Side-chain swaps in a minibinder directed at a ParE toxin

The target is the ParE toxin of a type II toxin-antitoxin system (parDE) from Weeksellaceae: MNYEIEFLIPAAEEFEEAISWYEDKKIGLGFEFAHEIEEYLSLIENNPYLFEKHQDKYNLHKVPLVRFPYSIIYWIDDDKKIIYIDAILHAKRKPKFE

The starting design is a minibinder of 85 residues: MSDELAEKIRRKFEKAVKTGSEEAIEEFIDLLRKQGFTEEHLYNIKEFLKLKLYRLAWFILYLVKRKRGLSDEQSEKFKEVIKSQ

Predicted structure:
């Protein structure tokens, strides 16, 4: 099955903020972060159930990055074959979505 | 956004994606600058295109333009460009 990935607006904003923060620390670091995000998006796209659900009962999956203290939070709409990126979440921050 | 402008943006996006050339990327970025994109967004989009991270470039483009006037129908045409790669 071919799934399609879509960023929700708050996740895209979190992603842009993270890139800017890392670029302010070191030129190019934000794009290393983006590259790791893309690597995980490719894994998720090819196998949406590769990563276990988060414990909080809302069918959310949580994928921690290796090099950066961020996690990708996503859920799957199997009817539409769409994977929604719900948050790009810093380790000490809770998701904004209800 | 007018269909004419959306199609112009799509054509330059397609050229940048298909060719990968610095010139095509710069032409696309210059067009977006004329549409009021911030230099921060333009920098990120440009770097994503240079790194061939086309899905991420589209996500920034789409979400900024969704807030400012790109229709769902116009957006689907951009997704087709990405799928062709």
């Amino acid at each position: 099955m071919n799934y399609e990935i879509e960023f929700l607006i708050p996740a895209a904003e979190e992603f842009e903020e993270a890139i800017s923060w890392y670029e302010d620390k070191k030129i190019g670091l934000g794009f290393e972060f983006a590259h790791e995000i893309e690597e995980y998006l490719s894994l998720i796209e090819n196998n949406p159930y590769l990563f276990e659900k988060h414990q909080d009962k809302y069918n959310l999956h949580k994928v921690p990055l290796v090099r950066f203290p961020y996690s990708i939070i996503y859920w799957i709409d199997d009817d539409k074959k769409i994977i929604y990126i719900d948050a790009i979440l810093h380790a000490k921050r809770k998701p904004k979505f209800e | 956004m007018s269909d004419e402008l959306a199609e112009k943006i799509r054509r330059k996006f397609e050229k940048a994606v298909k060719t990968g050339s610095e010139e095509a990327i710069e032409e696309f970025i210059d067009l977006l600058r004329k549409q009021g994109f911030t230099e921060e967004h333009l920098y990120n989009i440009k770097e994503f295109l240079k790194l061939k991270l086309y899905r991420l470039a589209w996500f920034i483009l789409y979400l900024v333009k969704r807030k400012r006037g790109l229709s769902d129908e116009q957006s689907e045409k951009f997704k087709e460009v990405i799928k062709s790669q």

The site on the target is mostly helical, with a strand running from Glu4 to Phe7. It combines hydrophobic residues, including Ile9, Phe15, Ile19, Phe31 and Ala34, with acidic ones, including Glu13, Glu16, Glu23, Asp24, Glu38 and Glu45. The binder faces it with helices 3, 4 and 5 and the loop preceding helix 4. All structures and effects on binding described here are computed, not measured. Each mutant is built on and compared with the template, the best design up to that point.

The first mutant combines E47Y and K67R, and its bond with the target is predicted to be weaker than in the starting design. Originally, Glu47 in helix 3 rests against target Phe31, and Lys67 in helix 4 forms a salt bridge with target Glu13. The mutant cannot be placed reliably on the target, so its contacts offer no explanation. Neither swap is kept.

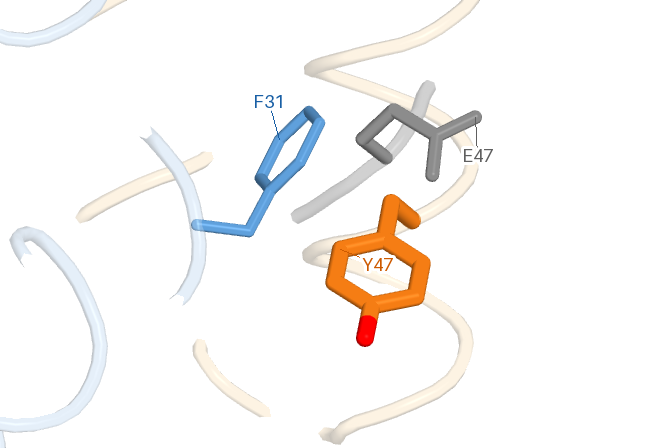
E47Y beside target Phe31, with the old side chain in gray, the new one in orange and the target in blue. The close-ups each come from a single predicted structure, whose polar contacts are dashed; the discussion ignores those that don't recur across predictions.

With E40R, the modelled association with the target improves. Glu40 in helix 3 hydrogen-bonds to target Ser20, whereas arginine only grazes it, and binder Tyr43 gains a hydrogen bond to target Glu23. A positive charge probably suits the neighbourhood of target Glu23 and Asp24 better than a negative one. This mutant becomes the template.

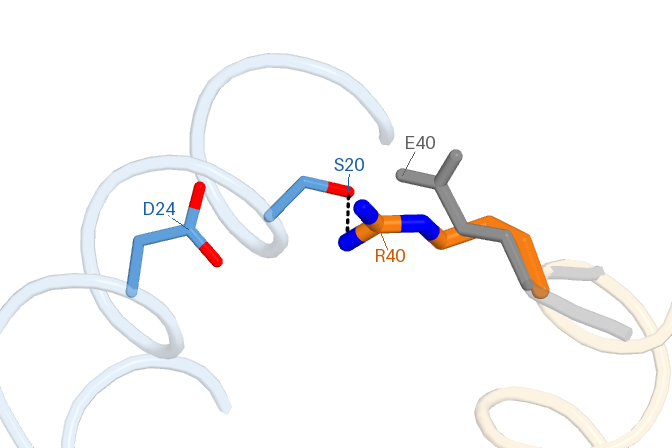
E40R with target Ser20 and Asp24.

The predicted affinity of the R66M and K67E mutant, set against the template, comes out even. In helix 4, Met66 gives up the contact of Arg66 with target Ile9, while Glu67 loses the salt bridge to target Glu13 and lies against Ile9 instead. The bridge appears dispensable in this combination. The template is unchanged.

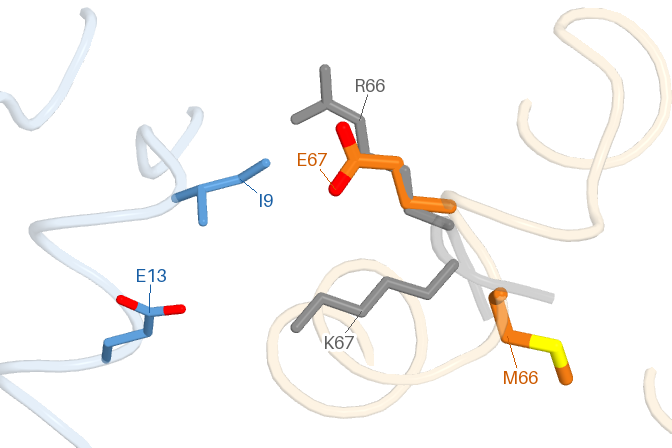
R66M and K67E with target Ile9 and Glu13.

Computed binding strength for H41Y is level with that of the template. Histidine and tyrosine at this helix 3 position both lean on target Glu16, suggesting that one ring serves about as well as the other. His41 stays.

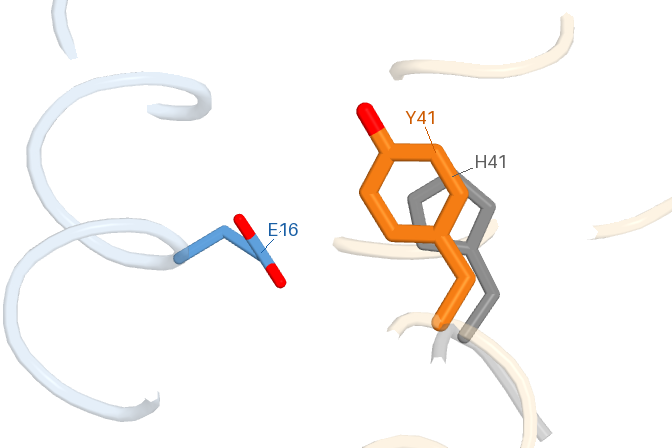
H41Y beside target Glu16.

The outcome of R40D is a predicted loss of binding. Arg40 only brushes target Ser20, and no dependable arrangement emerges for the aspartate mutant. Since both acidic residues at position 40 rank below arginine, repulsion from target Asp24 is a reasonable inference. Arg40 is retained.

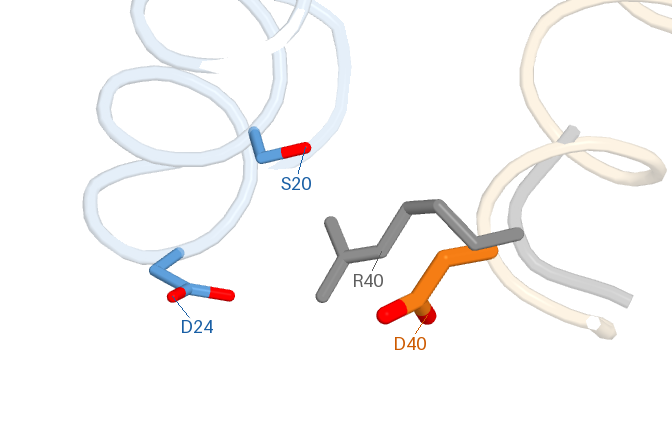
R40D with target Ser20 and Asp24.

In the mutant carrying L51F and I60H, the bond with the target is expected to be weaker than in the template. Leu51 in helix 3 normally meets target Phe31, and Ile60 in helix 4 meets target Glu16. Rigid rings may fit poorly in place of these aliphatic side chains, but the mutant's placement is uncertain and the two effects cannot be separated. Both swaps are set aside.

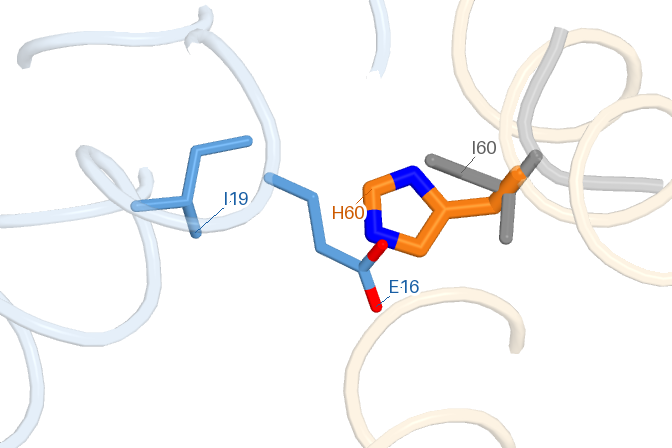
I60H with target Glu16 and Ile19.

With F48Q, the predicted association deteriorates. Phe48 projects from helix 3 among target Phe15, Ile19, Phe31 and Ala34, while the glutamine mutant has no well-defined bound position. A polar amide would plausibly shed water in this hydrophobic patch without finding hydrogen-bond partners in return. The template stands.

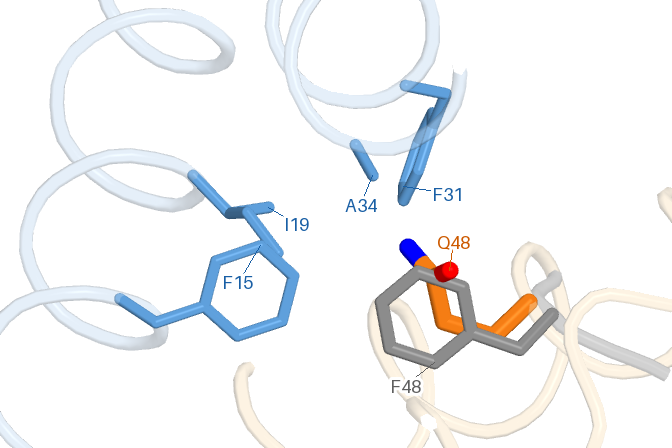
F48Q with target Phe15, Ile19, Phe31 and Ala34.

The computed affinity of the H41R and F48L mutant comes out far ahead of the template's. Arg41 keeps the contact with target Glu16 and adds a salt bridge to it, while Leu48 retains only target Phe31 among the phenylalanine's partners. Elsewhere, binder Arg40 pairs with target Asp24, and binder Leu53 and Arg55 settle against target Ala34 and Glu38, respectively. The added charge may help, or a smaller but still hydrophobic residue 48 may let the binder seat more closely. Both swaps enter the template.

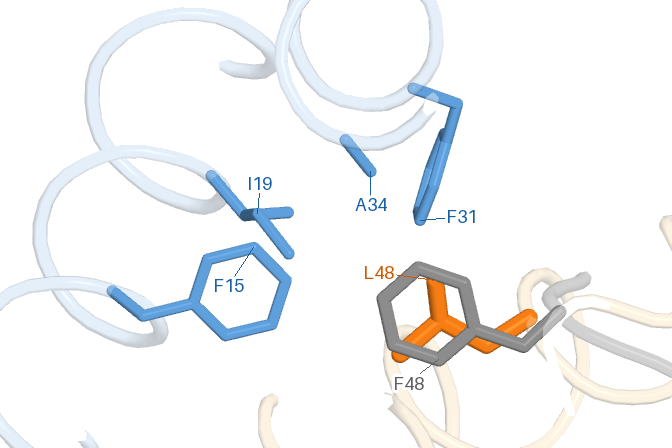
F48L with target Phe15, Ile19, Phe31 and Ala34.

Predicted binding strength for R41T matches that of the template. Threonine still touches target Glu16 and replaces the salt bridge with a hydrogen bond, and binder Asn44 also bonds to that glutamate. Neutral donors thus seem able to stand in for the charge. Arg41 remains.

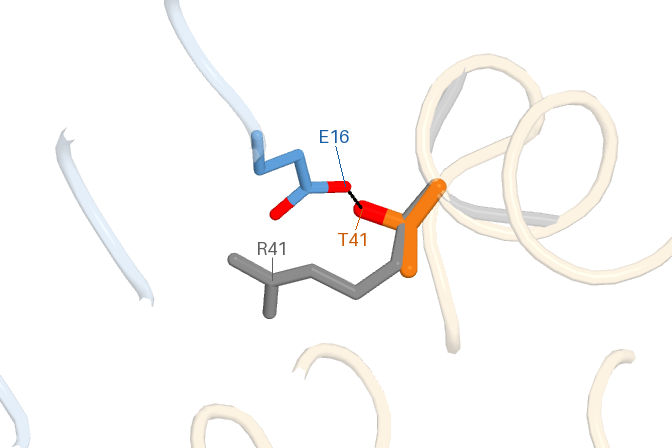
R41T beside target Glu16.

The outcome of L53N is a large loss of predicted binding. From the binder's loop, Leu53 covers target Ala34, His35 and Glu38. Asparagine scarcely reaches Glu38, and binder Arg55 loses its packing against that residue too. As the side chains are similar in size, the loss of hydrophobic surface is the likely cause. Leu53 is kept.

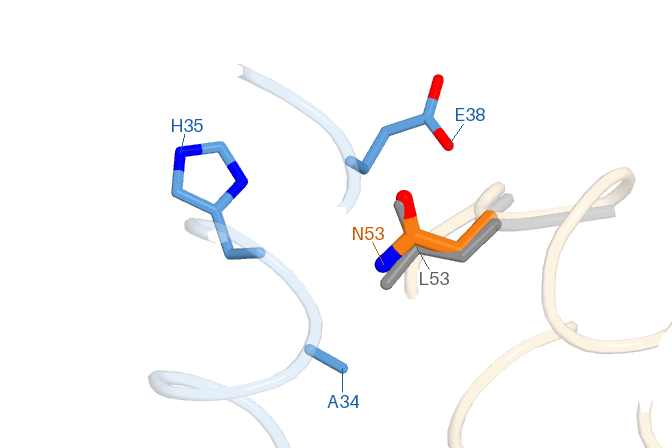
L53N with target Ala34, His35 and Glu38.

In the K83R mutant, the modelled bond with the target is stronger than in the template. Lys83 in helix 5 lies against target Glu4 and forms a salt bridge with it. Arginine preserves only the bridge, and binder Leu53 loses contact with target His35. A guanidinium group may pair more favorably with the carboxylate, though the contacts do not explain the gain. The swap is carried forward.

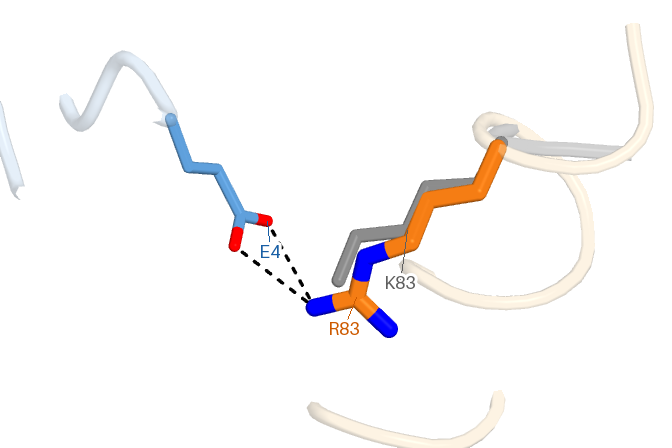
K83R beside target Glu4.

With E47M, the computed association holds. Methionine rests on target Phe31 just as glutamate does, which suggests that this contact uses the carbon chain of residue 47 and has little need of its charge. The template keeps Glu47.

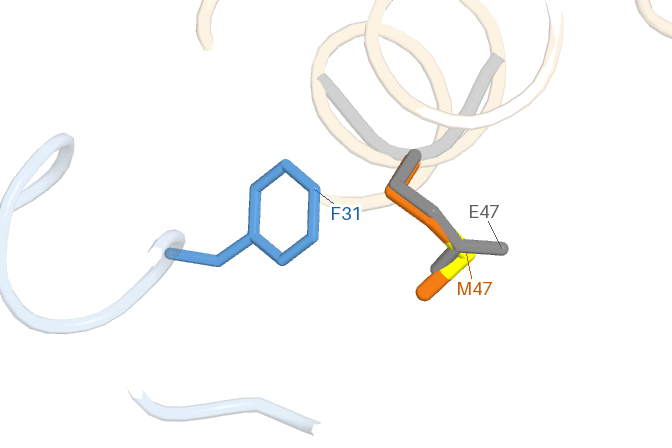
E47M beside target Phe31.

The expected affinity of the L48V and F59Y mutant falls far behind the template's. Val48 hardly reaches target Phe31. In helix 4, Phe59 lies along target Ile5, Glu6 and Phe7, but Tyr59 leaves this strand for target Phe15 and Glu16, hydrogen-bonding to the latter. Binder Arg55 gains contacts, while binder Tyr43, Asn44 and Ile60 lose some. The shorter valine, the displaced ring or both could be responsible, and neither swap is adopted.

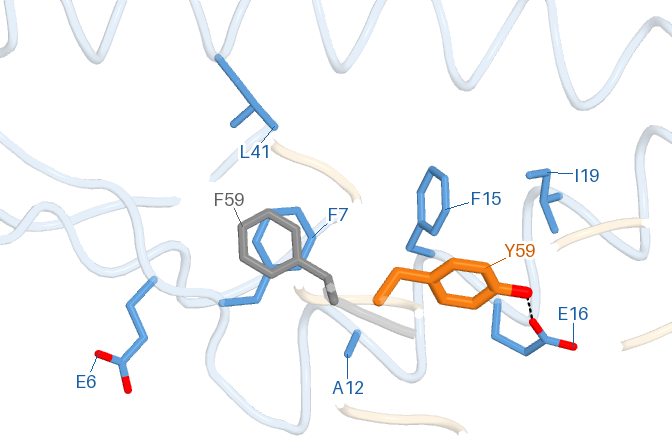
F59Y with target residues including Glu6, Phe7, Phe15 and Glu16.

Binding strength for the L63A and K65L mutant is predicted to be far higher than for the template. In helix 4, Leu63 touches target Ile9, Ala12 and Glu13, whereas alanine touches only Ile9. Residue 65 makes no persistent target contact in either form, and binder Glu76 comes near the like-charged target Glu6. These contacts do not explain the gain, which might reflect relieved crowding or a more stable binder helix. The pair joins the template.

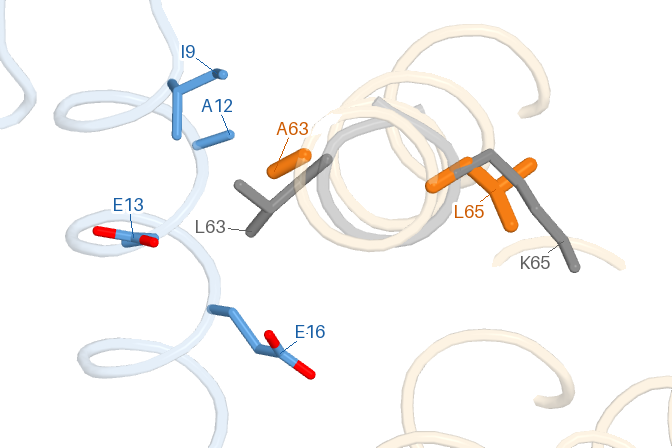
L63A and K65L with target Ile9, Ala12, Glu13 and Glu16.

The outcome of F59V together with A63L is no real change in predicted binding. Val59 keeps target Phe7 from the strand and adds target Ala12, while the restored Leu63 spreads across target Ile9, Ala12, Glu13 and Glu16. Binder Arg55, Leu56 and Tyr62 gain packing, and binder Lys67 loses its salt bridge. A smaller residue 59 may make room for a larger residue 63 one helical turn away. The template is left as it is.

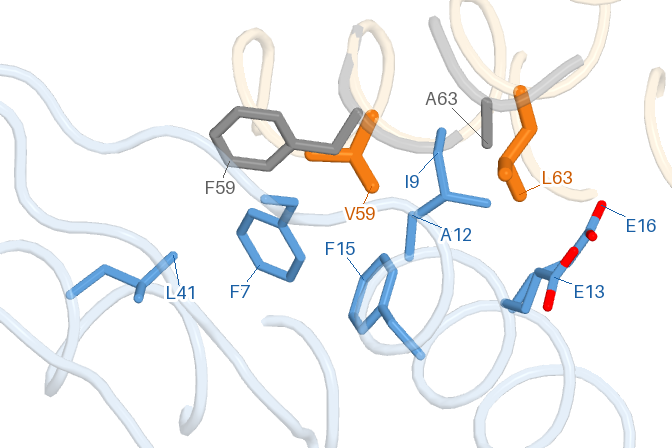
F59V and A63L with target residues including Phe7, Ile9, Ala12, Glu13 and Glu16.

In the mutant with Y43W and I60R, the computed bond with the target is far weaker than in the template. Trp43 in helix 3 still lies against target Glu23 and Phe31 but lacks the tyrosine's hydrogen bond to Glu23. Arg60 keeps contact with target Phe15 and Glu16 and adds a salt bridge to the latter, while binder Leu53 and Arg55 lose contacts. The missing hydroxyl or a bulky charge beside target Phe15 may outweigh the new bridge. Both swaps are dropped.

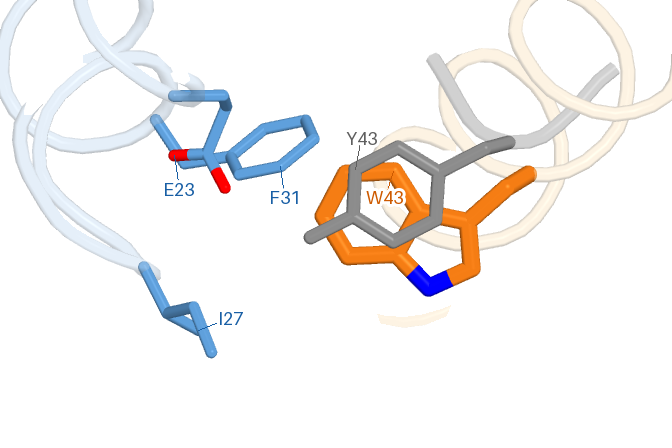
Y43W with target Glu23, Ile27 and Phe31.

The best design overall carries E40R, H41R, F48L, L63A, K65L and K83R, and is predicted to bind far better than the start: MSDELAEKIRRKFEKAVKTGSEEAIEEFIDLLRKQGFTERRLYNIKELLKLKLYRLAWFILYAVLRKRGLSDEQSEKFKEVIRSQ

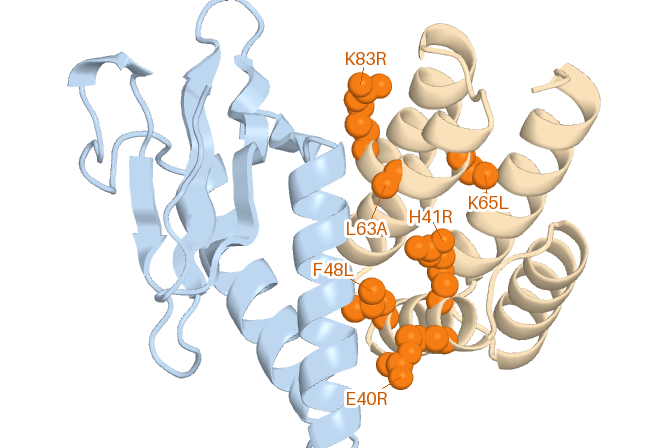
The final complex, with the target in pale blue, the binder in pale orange and the side chains that differ from the start as orange spheres.

Against this target, the predictions favor a hydrophobic centre bordered by positive charges and hydrogen-bond donors. Binder Leu48, Leu51, Leu53, Leu56 and Ile60 cover the surface around target Phe15, Phe31 and Ala34. Near the target strand, binder positions 59 and 63 do equally well as phenylalanine with alanine or as valine with leucine. At the border, arginine is favored at binder positions 40 and 83, facing target Asp24 and Glu4, and either arginine or threonine at 41 serves target Glu16. Binder Arg55 pairs with target Glu38 and Glu45, although it is never varied, while binder positions 47, 66 and 67 tolerate some change.

The predictions disfavor an acid at binder position 40 and polar amides at 48 or 53. They also disfavor E47Y with K67R, L51F with I60H, L48V with F59Y, and Y43W with I60R, though each of these cautions applies only to the pair.